Engineer: The target is the dinitrogenase iron-molybdenum cofactor biosynthesis protein from Dethiosulfovibrio.

Target sequence: MKIAFPVENGLICPHFGHAPEFVFVEIKDGVQGKRETETPPKHEPGVLPRWLKENGTDVLVSGGLGSRASEILVSQGIQVITGVTGPIDQAIAKLIDGELKGTGSLCSHDHGDCDH

Starting minibinder: SRREELEYELMMLEEFLEMLEDLLRYVRRRREGNWEYRERELRIEIRESRRRIRRVRRMLRRQ

Predicted starting complex, target first:
């Protein structure tokens, strides 16, 4: 499984399309493998989603994501987890432990809509 | 098909416009550095993106 993180200064970036870097992390059988940092392509229509797909991204973990961007990524088979902040090492650790949950637009953990 | 190609192009253009509009809000909120120049450049880019969307929508109506 390959996870992509938009990153600024080691922190998950809240703005998917504005991140200066993306970090790609491979996780295999609960173990972190290869980790790479890439500079995203310049902003042009369709380029960023295609670039993520071409990099073999299975999951995008971001602070935020627009609804149109989300629709495109999901149509390409990329799972989206939003509302995640803080250092990427903490997010990676939570992913490995099965504890990373998105708080993007509201997913509740207890009753099927945003919290509570 | 020609319709499917135009629909795909429209989807890509709409995502791009969404991104530009988010960036414009960010630049206006932070007001850092040469933000006024960046704001002006983004407005031009958004206008061009909207024109292109209108053209593609017009082509779709002909399909």
């Amino acid at each position: 499984m390959k996870i992509a993180f938009p990153v600024e200064n080691g922190l998950i970036c809240p703005h998917f399309g504005h991140a200066p870097e993306f970090v790609f992390v491979e996780i295999k059988d609960g173990v972190q493998g290869k980790r790479e940092t890439e500079t995203p392509p310049k902003h042009e229509p369709g380029v960023l989603p295609r670039w993520l797909k071409e990099n073999g991204t299975d999951v995008l973990v971001s602070g935020g994501l627009g609804s149109r961007a989300s629709e495109i990524l999901v149509s390409q088979g990329i799972q989206v987890i939003t509302g995640v902040t803080g250092p990427i090492d903490q997010a990676i650790a939570k992913l490995i432990d099965g504890e990373l949950k998105g708080t993007g637009s509201l997913c509740s953990h207890d009753h099927g809509d945003c919290d509570h | 098909s020609r319709r499917e190609e135009l629909e795909y192009e429209l989807m890509m253009l709409e995502e791009f416009l969404e991104m530009l509009e988010d960036l414009l809000r960010y630049v206006r909120r932070r007001r850092e550095g040469n933000w006024e120049y960046r704001e002006r450049e983004l407005r031009i880019e958004i206008r061009e993106s909207r024109r292109r969307i209108r053209r593609v929508r017009r082509m779709l109506r002909r399909q």

Analyst: All structures and outcomes here are computational predictions, with no experimental confirmation.

Engineer: The first round is Y26F+R29F. On the binder's first helix, Tyr26 rests against target His15, which Arg29 only grazes. What happens?

Analyst: Predicted binding is about the same, so the starting design remains the current lead. Phe26 touches target His15 and His18, while Phe29 makes no lasting contact. The tyrosine hydroxyl seems dispensable.

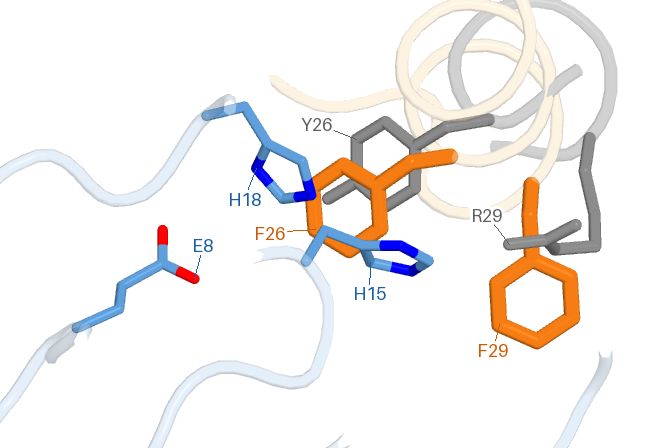
Y26F+R29F near target His15 and His18, with old side chains gray, new ones orange and target residues blue. Here and below, any dashes link polar atoms that lie close in one sampled model; the text counts only contacts that most of the models share.

Engineer: What about F16W+E18D? Binder Phe16 lies against the target's His43-Glu44-Pro45 loop. Binder Glu18 touches target Gly66 and Arg68 and hydrogen-bonds to the backbone of Ser67, Arg68 and Ala69.

Analyst: That is expected to be a weaker binder, and is dropped. It has no reliable placement on the target. Aspartate may be too short to reach that backbone, or tryptophan too bulky for the loop.

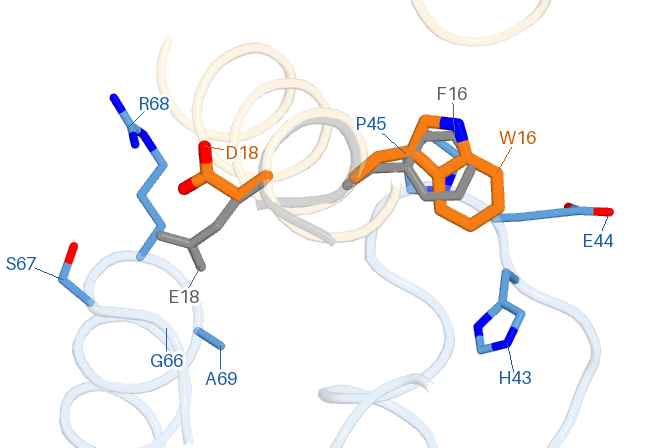
F16W+E18D laid onto the earlier pose, near target His43 to Pro45 and Gly66 to Ala69.

Engineer: And F16Y+L23Y? Binder Phe16 is on that loop, and Leu23 touches target His18.

Analyst: We expect a stronger binder, and it becomes the current lead. Tyr16 keeps the loop contacts, Tyr23 spans target His15 and His18, and binder Tyr26 now reaches target Pro14. A broad ring plausibly covers the histidines better than leucine, though the edits aren't separated.

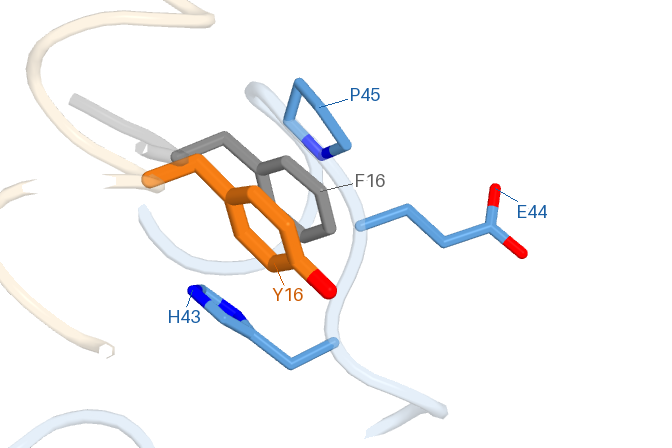
F16Y beside target His43, Glu44 and Pro45.

Engineer: Next is E14L+Y16F. In the current lead, Glu14 forms a salt bridge with target Arg68, and Tyr16 contacts the Pro45 loop.

Analyst: The pair is expected to give a stronger binder and is carried forward. Phe16 touches the same loop residues. Leu14 gives up the salt bridge but still leans on Arg68, whose carbon stem may welcome a hydrophobic neighbour.

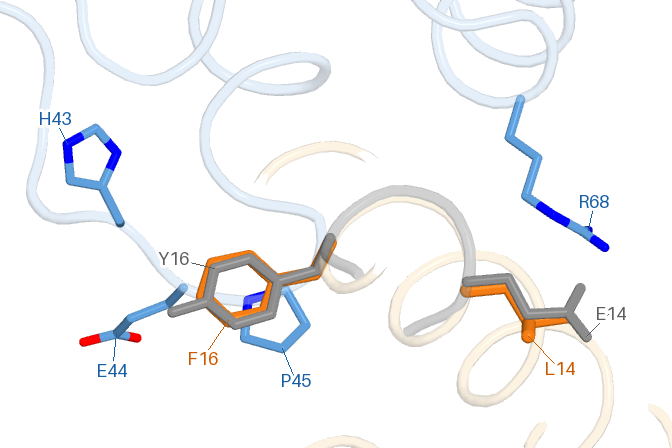
E14L+Y16F with target Arg68 and His43 to Pro45.

Engineer: How does E15D+F16I fare? Binder Glu15 touches Arg68, Ala69 and Ile72 on a target helix, while Phe16 covers the Pro45 loop.

Analyst: A much weaker binder is expected, so we keep the current lead. The complex is too uncertain to read contacts from. Branched isoleucine may be a poor substitute for a flat ring, and aspartate tends to destabilize helices.

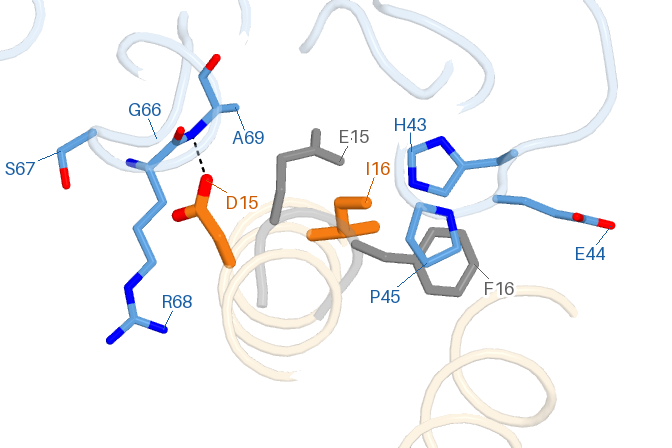
E15D+F16I near target His43 to Pro45 and Gly66 to Ala69.

Engineer: Take L14Y+Y23Q. The binder's Leu14 meets target Arg68, and its Tyr23 meets target His15 and His18.

Analyst: This is expected to be a far weaker binder and isn't kept. No dependable pose emerges. Losing the ring at 23 could be responsible, as could the extra bulk at 14.

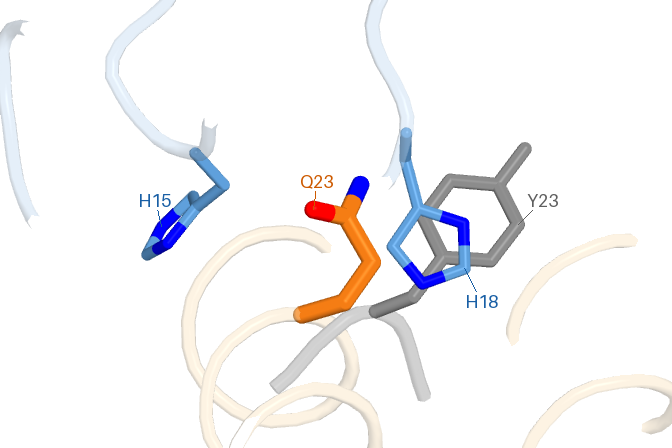
Y23Q beside target His15 and His18.

Engineer: What of E18Q+M19D? Binder Glu18 holds the target backbone from Ser67 to Ala69, and Met19 touches target Gly17.

Analyst: It becomes the current lead, as it is expected to be a stronger binder. Gln18 keeps the backbone bonds to Ser67 and Arg68, loses the one to Ala69, and adds a bond to the Ser67 side chain. Asp19 hydrogen-bonds to target His18 and His43. A carboxylate suits histidines, and an amide can both donate and accept, so either edit may contribute.

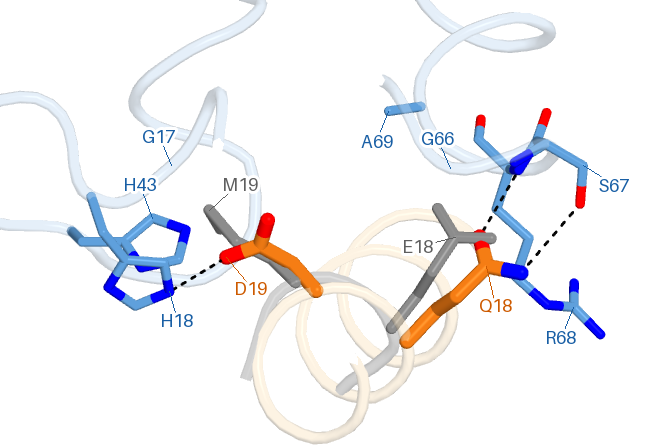
E18Q+M19D with target Gly17, His18, His43 and Gly66 to Ala69.

Engineer: Now E15K+Y23R. Binder Glu15 sits against target Arg68, Ala69 and Ile72, and Tyr23 against target His15 and His18.

Analyst: The prediction is a much weaker binder, which we discard. Its position on the target is unresolved. Lysine might repel Arg68, and arginine might fit the histidines poorly.

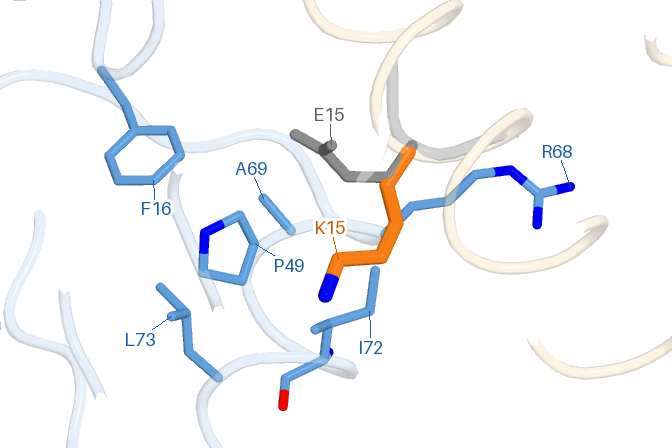
E15K laid onto the earlier pose, near target Arg68, Ala69 and Ile72.

Engineer: And Y23S+R38N? Tyr23 covers those histidines, while Arg38, on the binder's second helix, just brushes target His18.

Analyst: Again a far weaker binder is expected, and the current lead stands. Ser23 hardly reaches the histidines, and Asn38 makes no stable contact. Binder Asp19 trades its bond to target His18 for one to the Gly17 backbone. Serine probably leaves too much surface uncovered.

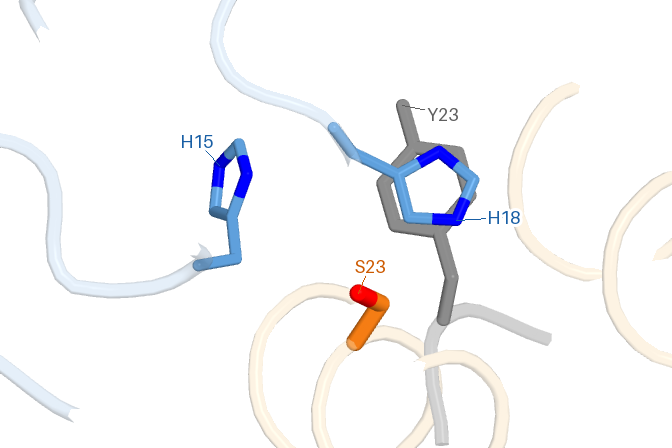
Y23S beside target His15 and His18.

Engineer: Consider Y23N+Y26E. Binder Tyr23 contacts target His15 and His18, and Tyr26 contacts target Pro14 and His15.

Analyst: That should be a much weaker binder by prediction, so neither edit stays. Asn23 hydrogen-bonds to His18 but loses His15, and Glu26 keeps only His15. The new bond apparently cannot replace the lost ring contacts.

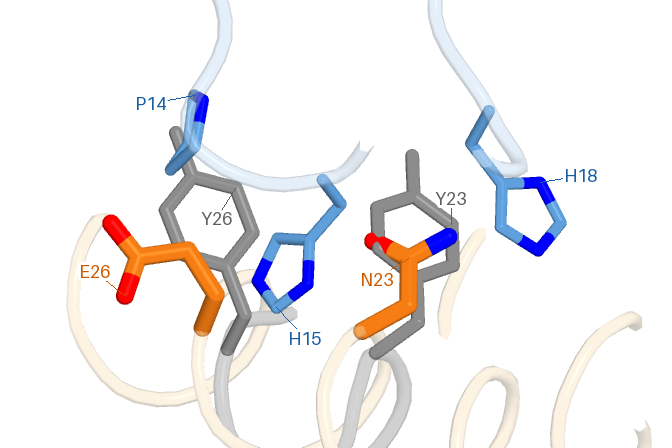
Y23N+Y26E with target Pro14, His15 and His18.

Engineer: What does Q18Y do alone? Binder Gln18 touches target Gly66 and Arg68 and hydrogen-bonds to Ser67 and the Arg68 backbone.

Analyst: It is expected to make a weaker binder and is set aside. Tyr18 retains only Gly66, although binder Asp22 gains a bond to target His15. The lost hydrogen bonds likely matter, since a helix's first turn exposes backbone NH groups that need partners.

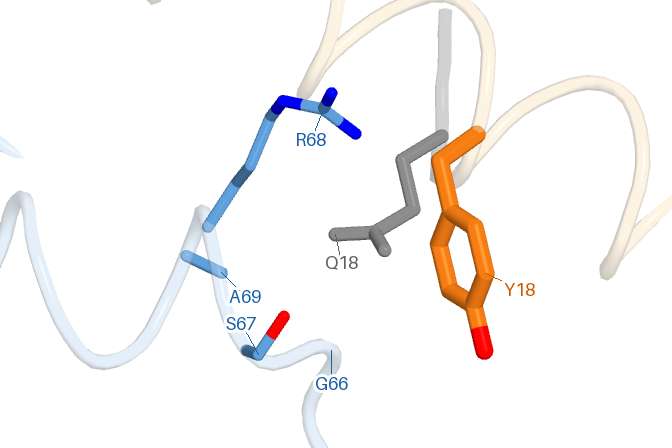
Q18Y beside target Gly66 to Ala69.

Engineer: How about E15A? Binder Glu15 is still against target Arg68, Ala69 and Ile72.

Analyst: This one is expected to be a stronger binder and takes over as the current lead. Ala15 touches only Arg68, so the contacts don't explain the gain. Perhaps alanine steadies the binder's helix or avoids partly burying a charge.

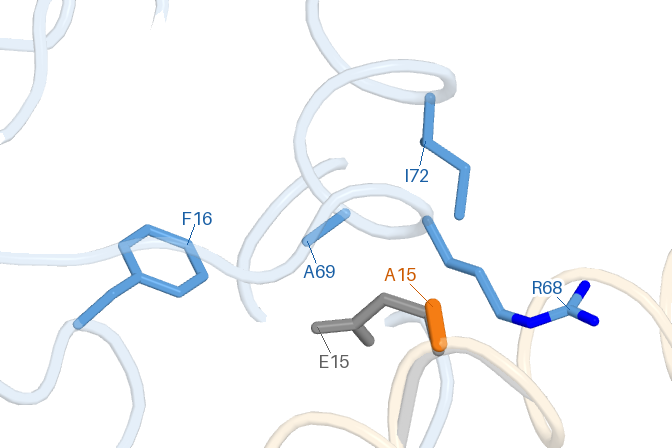
E15A near target Arg68, Ala69 and Ile72.

Engineer: Then F16H+Q18Y. The binder's Phe16 lies on the target's Pro45 loop, and its Gln18 bonds to target Ser67 and Arg68.

Analyst: A far weaker binder is predicted, and we pass on it. His16 keeps the loop contacts, but Tyr18 touches target Gly66 and Cys107 without hydrogen bonds. Binder Ala15 gains target Ala69, while Asp19 loses its bond to target His18 and Tyr26 leaves target Pro14. Q18Y already hurts alone, and the more polar ring at 16 may add to that.

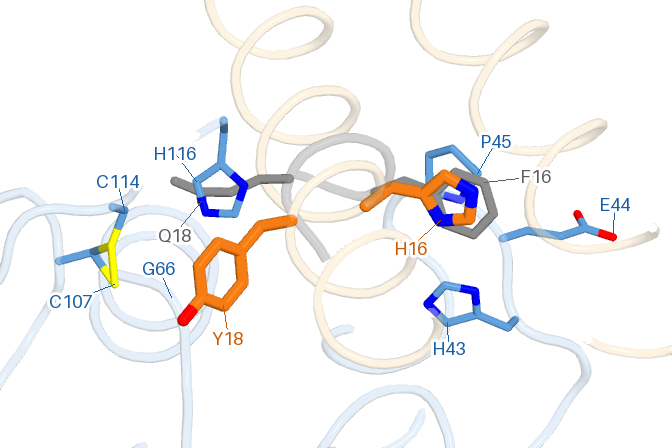
F16H+Q18Y with target His43 to Pro45, Gly66 and Cys107.

Engineer: And E4A+F16Y? Binder Glu4 has no consistent target contact, and Phe16 is on the Pro45 loop.

Analyst: Expected binding is essentially unchanged, as is the current lead. Ala4 stays clear of the target. Tyr16 adds a hydrogen bond to the target's His43 backbone, while binder Asp19 stops resting against that residue. The two rings seem interchangeable, which suggests that L23Y and E14L drove their earlier rounds.

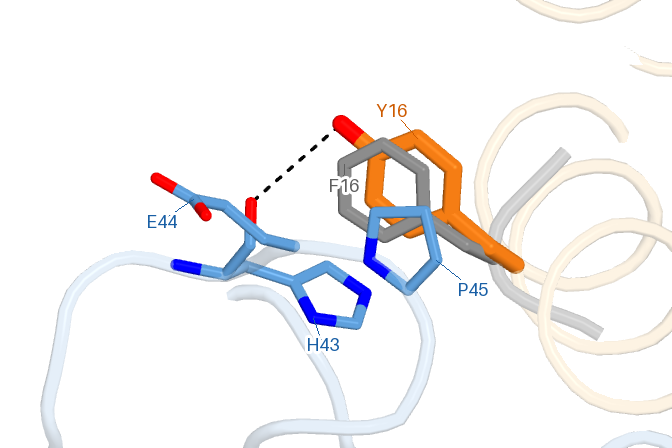
F16Y beside target His43, Glu44 and Pro45.

Engineer: What about Y26T+L42S? Binder Tyr26 touches target Pro14 and His15, and Leu42, on the second helix, skims target His18.

Analyst: It is expected to bind about as well and isn't adopted. Thr26 loses Pro14 but hydrogen-bonds to His15, and Ser42 has no persistent contact. Position 26 apparently doesn't require a ring.

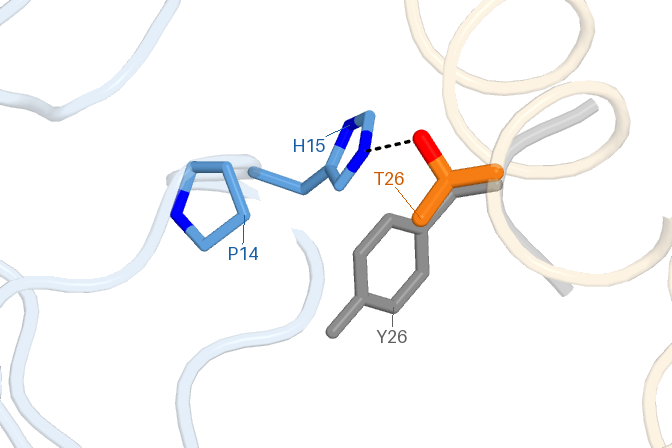
Y26T beside target Pro14 and His15.

Engineer: Next, A15Q+Y23R. Binder Ala15 touches target Arg68, and Tyr23 spans target His15 and His18.

Analyst: We expect a much weaker binder and stay with the current lead. There is no trustworthy pose to inspect. Y23R appears in two such setbacks, which makes it a suspect, though glutamine at 15 could also cost something.

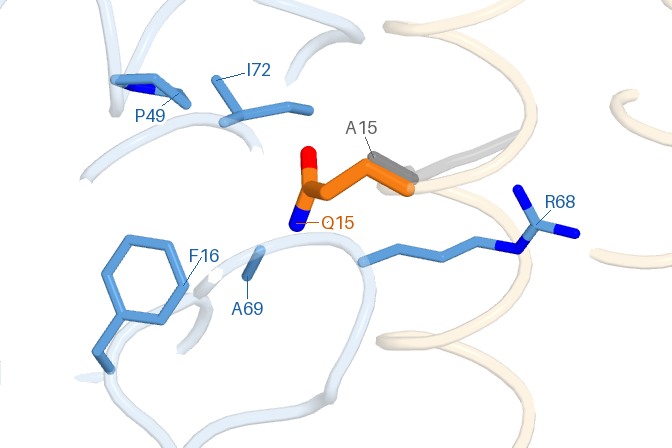
A15Q near target Arg68, Ala69 and Ile72.

Engineer: How does L13E+Y23H do? Binder Leu13 touches target Pro45, and Tyr23 lies on the same histidine pair.

Analyst: It is expected to be a weaker binder, so it is left behind. Glu13 still touches Pro45, and His23 contacts both target histidines, hydrogen-bonding to His18. The drop is milder than in rounds that remove the ring at 23, so histidine may partly stand in for tyrosine. A charge beside proline may also be unhelpful.

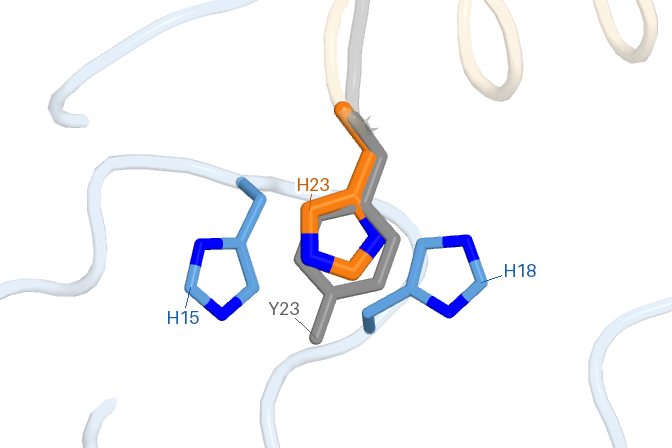
Y23H beside target His15 and His18.

Engineer: And M12I+A15K? Binder Met12 reaches target Pro45, Gly46 and Ile72, while Ala15 touches target Arg68.

Analyst: The expectation is a far weaker binder, and neither edit is kept. The binder's placement is uncertain. Isoleucine may lack methionine's flexible reach, and lysine again puts a positive charge near Arg68.

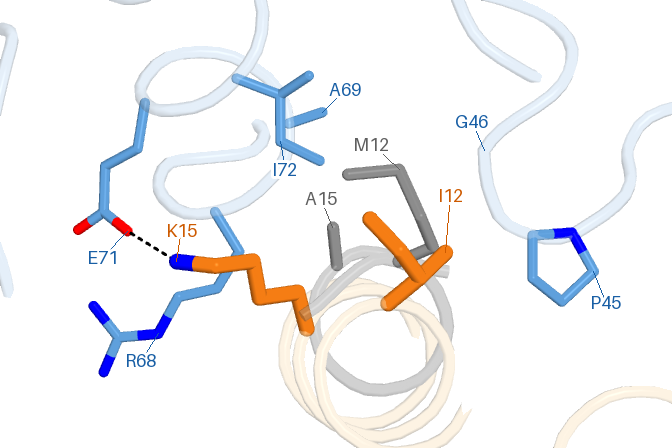
M12I+A15K with target Pro45, Gly46, Arg68 and Ile72.

Engineer: Which design is best overall?

Analyst: The one from the E15A round, carrying E14L+E15A+E18Q+M19D+L23Y. It is expected to be a much stronger binder than the starting design, and its interface is predicted with confidence.

Final sequence: SRREELEYELMMLLAFLQDLEDYLRYVRRRREGNWEYRERELRIEIRESRRRIRRVRRMLRRQ

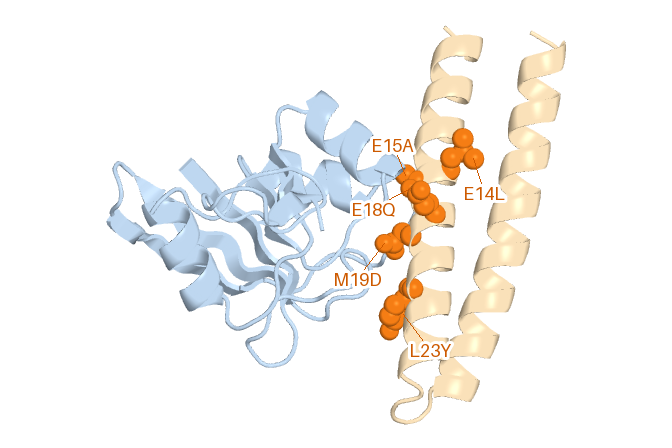
The final complex, with the target pale blue, the binder pale orange and side chains that differ from the start as orange spheres.

Engineer: What does this target want from a binder?

Analyst: The predictions favor one helix with a mix of hydrophobic and polar contacts. The binder's Met11, Met12 and Leu13 cover target Ile72 and Pro45, and phenylalanine or tyrosine at 16 lies along the His43 to Pro45 loop. Beside target Arg68, they favor leucine at 14 and a small alanine at 15. Glutamine at 18 bonds to the start of the target's helix, aspartate at 19 bonds to target His18 and His43, and tyrosine at 23 spans target His15 and His18. Position 26 accepts tyrosine, phenylalanine or threonine.

They disfavor tyrosine at 18. With less certainty, because those edits come in pairs, they also disfavor lysine at 15, tryptophan, isoleucine or histidine at 16, and small, polar or charged replacements for the tyrosine at 23.